Binder edits at the helical face of a Flavobacterium plasmid stabilization protein

The most distinctive residue of this site is a tyrosine on a helix of the target, which several binder side chains touch at once. The target is a plasmid stabilization protein from Flavobacterium, and the sequence used here may be one domain of it. The binder is a minibinder, a small helical protein. All the structures and all the binding outcomes below are computed; none has been measured.

Target sequence: MRKAVITDRAKRNIAETLAYLEGNWNKKVQVKFATKLYENIKRITKNPDLFPISSHNKKVRKCVRSKQSSFFYTFSNEKVIILALFDTRQDPNKIKNIK

Starting binder sequence: SDEEMKEIVKRFEKAGEMSSKDGVKEMRDIRDEYMDPDSPTAKAFRKADEAFNASGGKSSKAFISLILNVLEMLVELQ

Modelled complex:
Amino acid sequence: MRKAVITDRAKRNIAETLAYLEGNWNKKVQVKFATKLYENIKRITKNPDLFPISSHNKKVRKCVRSKQSSFFYTFSNEKVIILALFDTRQDPNKIKNIK
Amino acid sequence: SDEEMKEIVKRFEKAGEMSSKDGVKEMRDIRDEYMDPDSPTAKAFRKADEAFNASGGKSSKAFISLILNVLEMLVELQ
Repeated sequence: MRKAVITDRAKRNIAETLAYLEGNWNKKVQVKFATKLYENIKRITKNPDLFPISSHNKKVRKCVRSKQSSFFYTFSNEKVIILALFDTRQDPNKIKNIK
Repeated sequence: SDEEMKEIVKRFEKAGEMSSKDGVKEMRDIRDEYMDPDSPTAKAFRKADEAFNASGGKSSKAFISLILNVLEMLVELQ
């Protein structure tokens, strides 16, 4: 069974989205966002071919979570690596500067 | 197991419905039950927990860090 790994960049992206969701510090919404993300990671770990290849890198796949949210991952036989999360409510310039 | 992971996720979701202090206590209990205390994830959790307590339970930034650490724990345990 593959291990899943969340990169430091993906953790920062997740934290930025959680901070946006804070509004009136809505803990229920923040925790629900995290549990849904876990469920998506669980699905990808079991079946990493589930989502389509990203248009900009054939080794990278894109999981569209909602109209506002996608995350990017790569995988091998042994690992799934969560590379980044893009949410339209966070700073899009960080996505453009992936380098 | 799948059943055990489902129970952990339920507890985590309920922590979001509690007061901030009770929710953090629930997340700490989950960490103590399931994580190696010497793991980097457990050490990072303790740091965020200390910041939350130092704020009198009022730091949303510390709360976000605790959520992120529980997410990482779930990913490691699966």

The tyrosine is target Y38. In the starting design, M5 and V9 on the binder's helix 1 pack against it, as do L71 and L74 on helix 4, and Q78 in the tail lies beside it. Around Y38 the target offers two kinds of surface. One is apolar, made of I14, A15, L18, A19, V31, A34 and I41 on helices, with A4 and I6 on strands. The other is a rim of charged and polar residues: K11, E22, K27, K28, Q30, K32, K42 and T45. The binder answers the rim with E13, which forms a salt bridge with K32, and E72, which forms one with K11. G16 pairs its backbone with that of K28. Each variant below is compared with the parent sequence, the best design at that point.

1. The first variant carries I67F, on helix 4, and it is predicted to bind worse than the parent sequence. I67 packs on target L18, Q30 and V31, and F67 touches the same three residues. Away from the edit, S60 loses its hydrogen bond to E22, while Q78 gains a contact with K42. The larger aromatic ring perhaps fits less easily where isoleucine already fills the space. The parent sequence keeps I67.

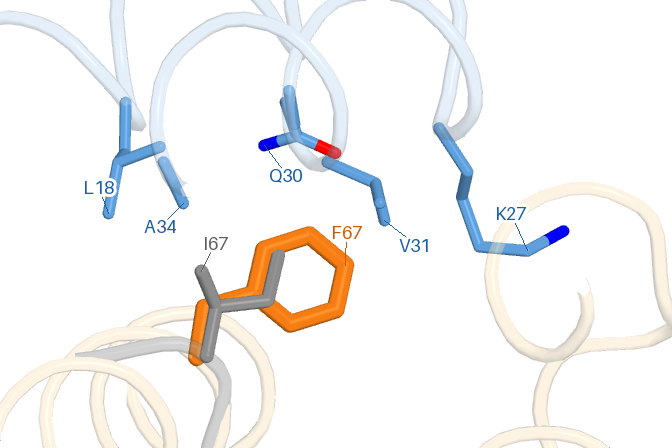
I67F in close-up, with the old side chain gray, the new one orange and target residues L18, K27, Q30, V31 and A34 blue. The close-ups each come from a single predicted structure, whose polar contacts are dashed; the description keeps to bonds found in a majority of the models.

2. F12L, on helix 1, comes next, and the variant is predicted to bind about as well as the parent sequence. F12 packs on target V31, A34 and T35; L12 makes only light contact with V31 and T35. Other changes accompany this one: E17 gains a salt bridge with K28, whereas I67 loses its packing on Q30 and V31. These gains and losses may offset each other. The edit is not carried forward, so F12 stays.

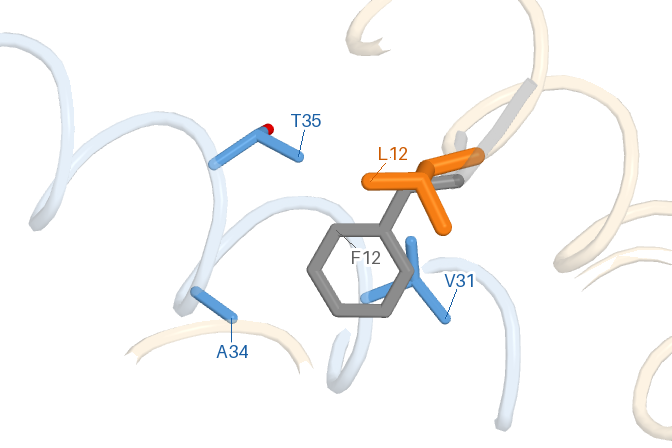
F12L in close-up, with target residues V31, A34 and T35.

3. Two edits on helix 4 are made together, I64T and N69L, and this variant is predicted to bind better. I64 packs on target A15, L18 and A19. T64 keeps only L18 but adds a hydrogen bond to Q30, an exchange of apolar contact for polar contact. Residue 69 has no steady contact with the target as either asparagine or leucine, so any effect it has would be indirect. Threonine's hydroxyl probably suits the polar Q30, but the two edits are not separated and neither can claim the gain. Both enter the parent sequence, which now has T64 and L69.

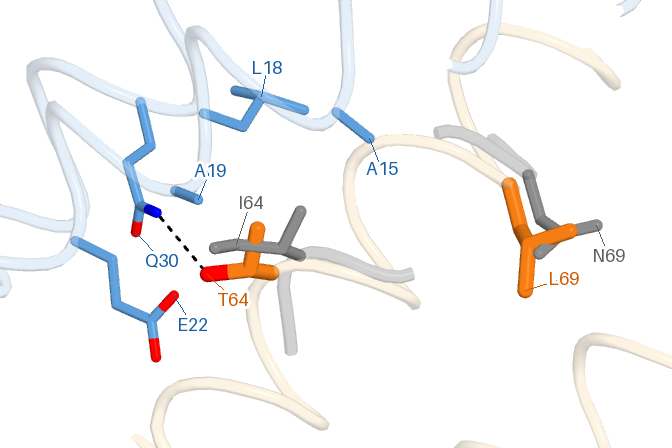
I64T and N69L in close-up, with target residues A15, L18, A19, E22 and Q30.

4. With L68I, also on helix 4, the variant is predicted to bind worse than the new parent sequence. L68 packs on target I14. I68 reaches more of the surface, touching K11, I14, A15 and L18, so its own contacts do not account for the decline. Elsewhere, T64 loses its hydrogen bond to Q30 and D2 its salt bridge with K46. The loss of those polar contacts is one possible reason. L68 is retained.

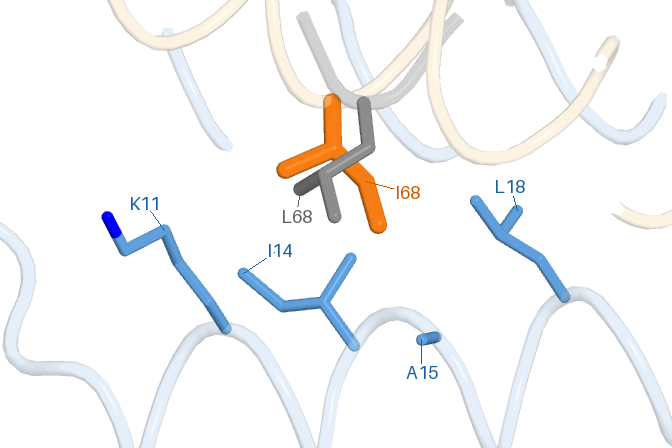
L68I in close-up, with target residues K11, I14, A15 and L18.

5. K58N, in a loop, and L71A, on helix 4, are tested as a pair; the result is predicted to bind far worse. L71 packs on target I14, L37 and Y38, at the heart of the apolar surface. A71 keeps none of these and touches A34 instead. F12 also loses its packing on V31, A34 and T35. N58 makes only a slight contact with W25, where K58 has none that is steady. The small alanine probably leaves apolar surface uncovered, though the pairing prevents a firm assignment. The parent sequence is unchanged.

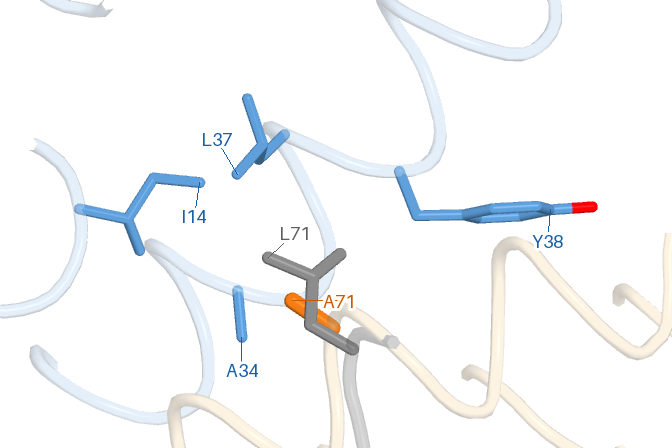
L71A in close-up, with target residues I14, A34, L37 and Y38.

6. The next variant combines S60Y and K61R, neighbors at the start of helix 4, and is predicted to bind worse. S60 packs on target E22 and hydrogen-bonds to it. Y60 still packs there, but its side chain now hydrogen-bonds to the backbone of E22. K61 hydrogen-bonds to E22 through its own backbone, a contact that R61 lacks. Tyrosine's bulk may be awkward in a place that serine fills compactly, but the two edits cannot be told apart. S60 and K61 remain.

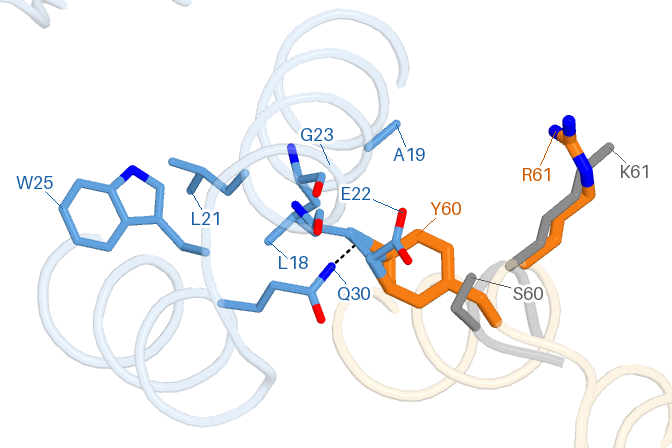
S60Y and K61R in close-up, with target residues L18, A19, L21, E22, G23, W25 and Q30.

7. S20G, on the short helix 2, gives a variant predicted to bind about equally well. Serine and glycine alike make only slight contact with target K27, and no other contact changes. A side chain that does so little at the interface can plausibly be removed at little cost. S20 stays in the parent sequence.

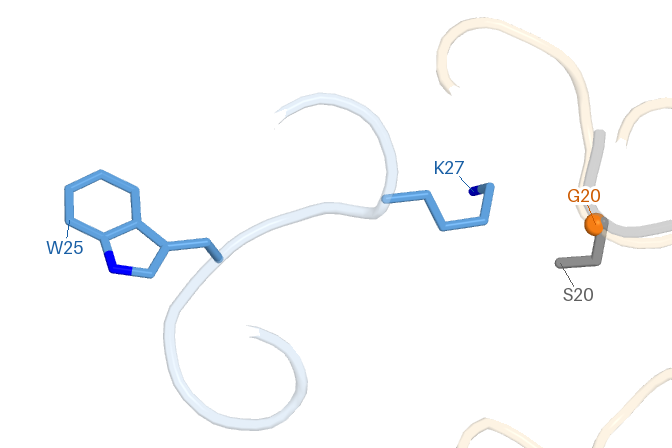
S20G in close-up, with target residues W25 and K27.

8. V9Q on helix 1 and V75Y on helix 4 are introduced together, and the variant is predicted to bind far worse. V9 packs on target T35 and Y38; Q9 keeps Y38, loses T35, and packs on and hydrogen-bonds to E39. V75 packs on A4 and I41, while Y75 gives up A4 and touches I6, Y38 and I41. Beyond the edits, M5 loses Y38 and G16 loses its backbone pairing with K28. Putting a polar side chain and a bulky one into an apolar patch may disturb the packing, but the share of each is unknown. Both valines stay.

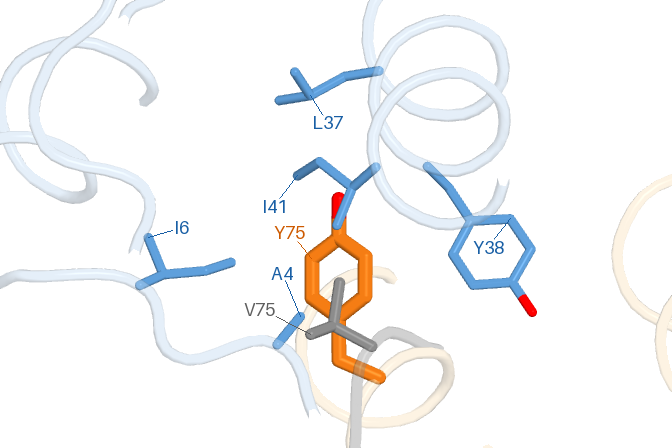
V75Y in close-up, with target residues A4, I6, L37, Y38 and I41.

9. I67L, on helix 4, is joined with Q78D, in the tail, and this variant is predicted to bind worse. L67 touches the same target residues as I67: L18, Q30 and V31. Q78 packs on Y38 and hydrogen-bonds to T45. D78 hydrogen-bonds to Y38 instead and forms a salt bridge with K42, as D2 now does too. Opposite charges should attract, so the contacts offer no explanation for the decline, and the two edits are not separated. I67 and Q78 are kept.

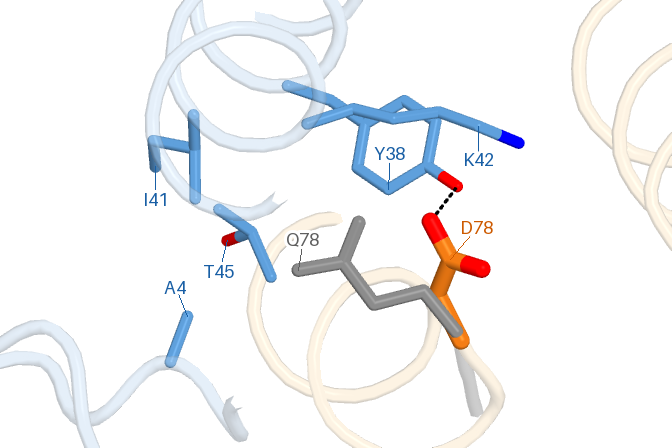
Q78D in close-up, with target residues A4, Y38, I41, K42 and T45.

10. In the variant with V9L and K61Q, no real change is predicted in binding. L9 packs on target T35 and Y38 just as V9 does, one apolar side chain standing in for another. Q61 lacks the backbone hydrogen bond to E22 that K61 makes, but M18 gains one to K27. D2 loses its salt bridge with K46. The similar apolar character of valine and leucine fits the even result, although the edits could also be offsetting each other. Neither is adopted.

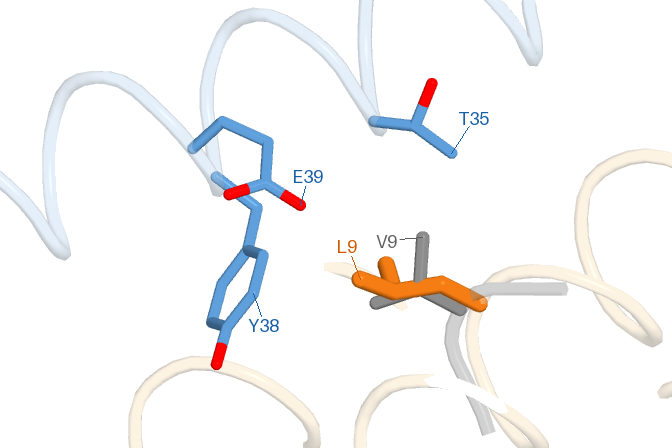
V9L in close-up, with target residues T35, Y38 and E39.

11. F12L returns, now on the parent sequence with T64 and L69, and here it is predicted to bind better. F12 packs on target V31, A34 and T35. L12 holds V31 and T35 and releases A34, and L71 loses its contact with L37. Contacts are lost and none is gained, so they do not explain the improvement; a smaller side chain may simply sit with less strain. The same edit makes no clear difference in the starting design, so its value seems to depend on its surroundings. L12 joins the parent sequence.

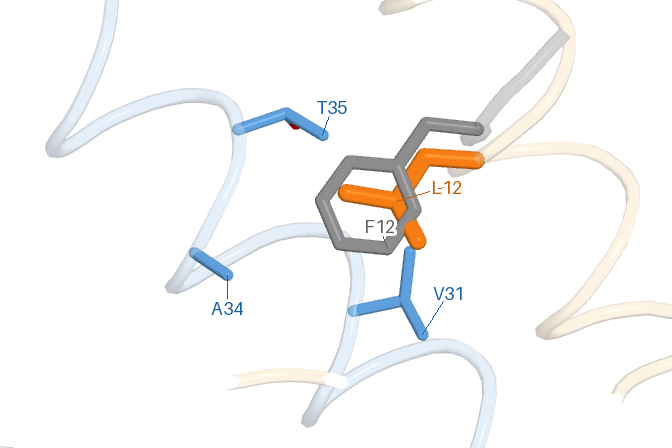
F12L in close-up, with target residues V31, A34 and T35.

12. V75I, on helix 4, yields a variant predicted to bind worse. Both V75 and I75 pack on target A4, I6 and I41, and no other contact shifts. The contacts alone therefore say nothing about the cause. Isoleucine is slightly larger than valine, and the extra bulk may be unwelcome beside the strand residues. V75 remains.

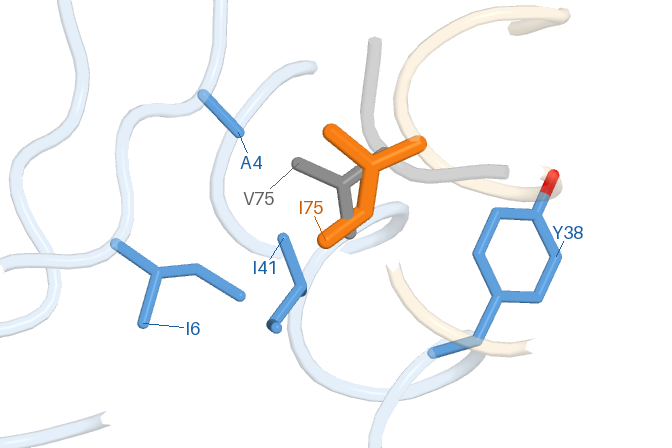
V75I in close-up, with target residues A4, I6, Y38 and I41.

13. M5R and V9F, both on helix 1, are made together, and the variant is predicted to bind far worse. M5 packs on target Y38, while R5 makes only slight contact with it. F9 keeps the T35 and Y38 contacts of V9 and adds E39. Farther along the helix, E13 loses its salt bridge with K32 and its hydrogen bond and packing at T35. A charged side chain in place of an apolar one is a likely source of trouble, but this pair alone cannot show which edit matters. M5 and V9 stay.

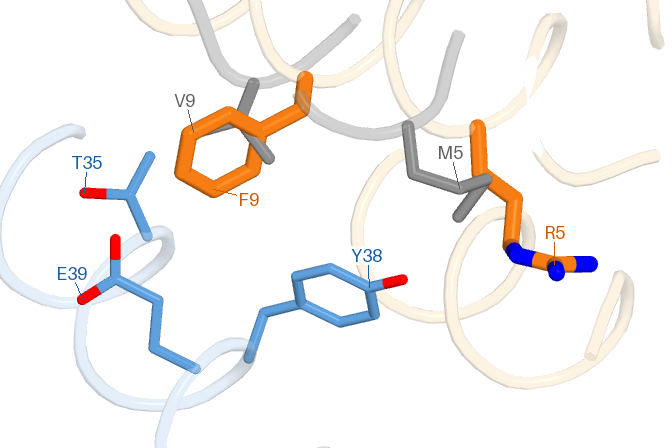
M5R and V9F in close-up, with target residues T35, Y38 and E39.

14. M5R alone is the next edit, and it too is predicted to bind far worse. R5 hydrogen-bonds to target Y38, where M5 packs against it. Again E13 loses all its contacts with K32 and T35. Arginine's charge probably suits this apolar spot poorly, and one hydrogen bond does not make up for it. This edit is therefore enough by itself for a large predicted loss, which leaves the effect of V9F in the previous variant unresolved. M5 is kept.

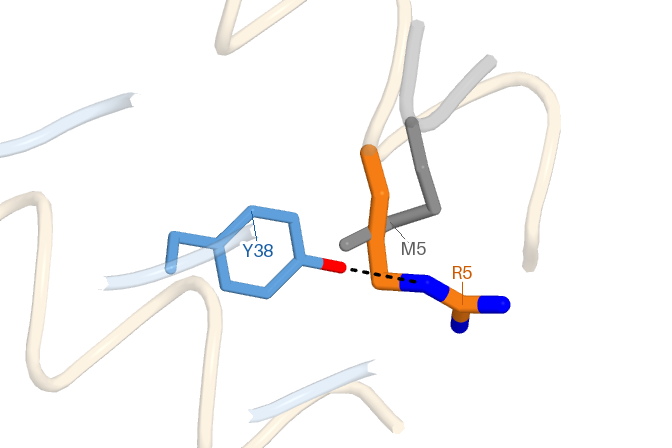
M5R in close-up, with target residue Y38.

15. S20E, on helix 2, produces a variant predicted to bind worse. Like S20, E20 makes only slight contact with target K27. No salt bridge forms, although the charges are opposite. Several contacts appear elsewhere: M18 hydrogen-bonds to K27 through its backbone, F63 packs on V31, and T64 hydrogen-bonds to E22. Since none is lost, the contacts leave the decline unexplained. S20 stays.

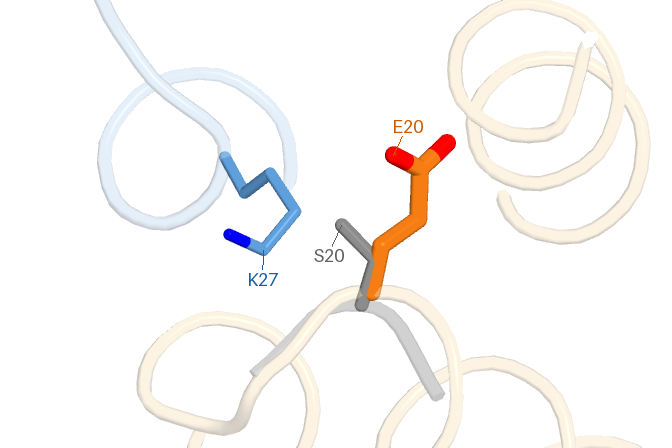
S20E in close-up, with target residue K27.

16. The last variant carries G16D, on helix 1, and is predicted to bind far worse. G16 has no side chain, and its backbone hydrogen-bonds to the backbone of target K28. D16 loses that pairing and packs on K28 and V31 without forming a salt bridge. L12 loses V31 and E17 loses K28, while S20, F63 and L71 gain contacts. The added side chain probably keeps the two backbones from approaching closely. G16 is retained.

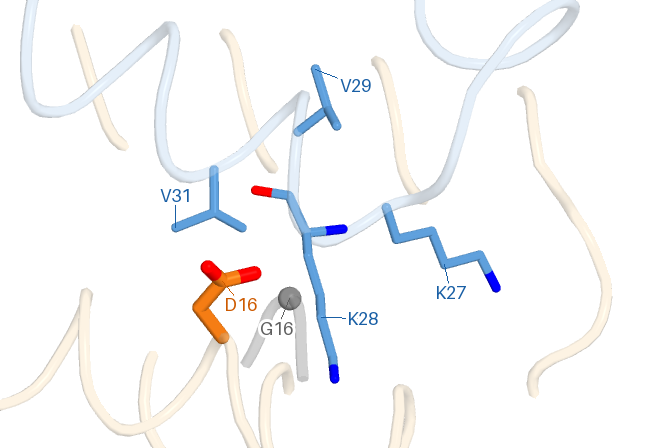
G16D in close-up, with target residues K27, K28, V29 and V31.

The best design overall is thus the starting design with F12L, I64T and N69L. It is predicted to bind far better than the start, and its modelled interface is a confident one.

Final binder sequence: SDEEMKEIVKRLEKAGEMSSKDGVKEMRDIRDEYMDPDSPTAKAFRKADEAFNASGGKSSKAFTSLILLVLEMLVELQ

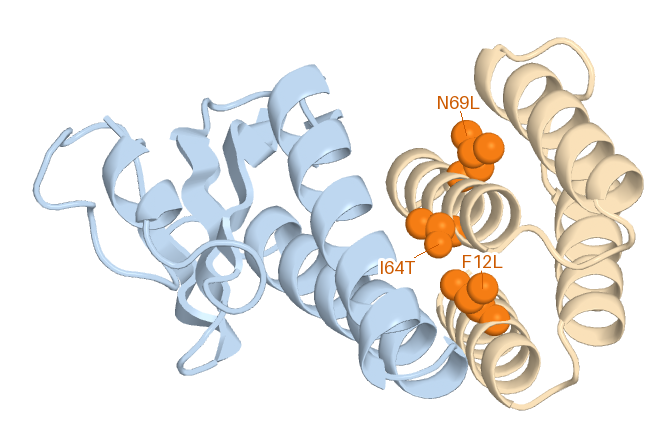
The whole final complex, with the target pale blue, the binder pale orange and the side chains that differ from the start shown as orange spheres.

What the predictions favor for this target is an apolar core around Y38 with well-placed polar contacts at its edge. On helix 1, position 5 calls for an apolar side chain such as methionine, and arginine there is costly even alone. Position 9 seems to accept valine or leucine; glutamine and phenylalanine appear only in poor pairs, so their own effects are open. Position 12 favors leucine over phenylalanine against V31 and T35, at least once T64 and L69 are present. Position 16 should stay glycine, so that the backbone can meet that of K28.

On helix 4, leucine is preferred to isoleucine at position 68, against I14. At position 67 isoleucine is preferred to phenylalanine, while leucine is doubtful, having been tried only with Q78D. Position 71 probably needs a large apolar side chain for Y38, though alanine was tested only alongside K58N. Valine suits position 75, beside A4, I6 and I41; isoleucine does worse, and tyrosine fails in a pair. Threonine at position 64 can reach Q30, but its benefit is not separated from that of L69.

At the rim, E13 and E72 match the lysines K32 and K11, though neither was varied. A new acidic residue is no sure gain: S20E does worse, as does Q78D in its pair, despite lysines nearby. Position 20 tolerates serine or glycine. The things to avoid are charge against Y38, extra bulk in filled apolar spots, and any side chain at position 16 that parts the binder's backbone from K28.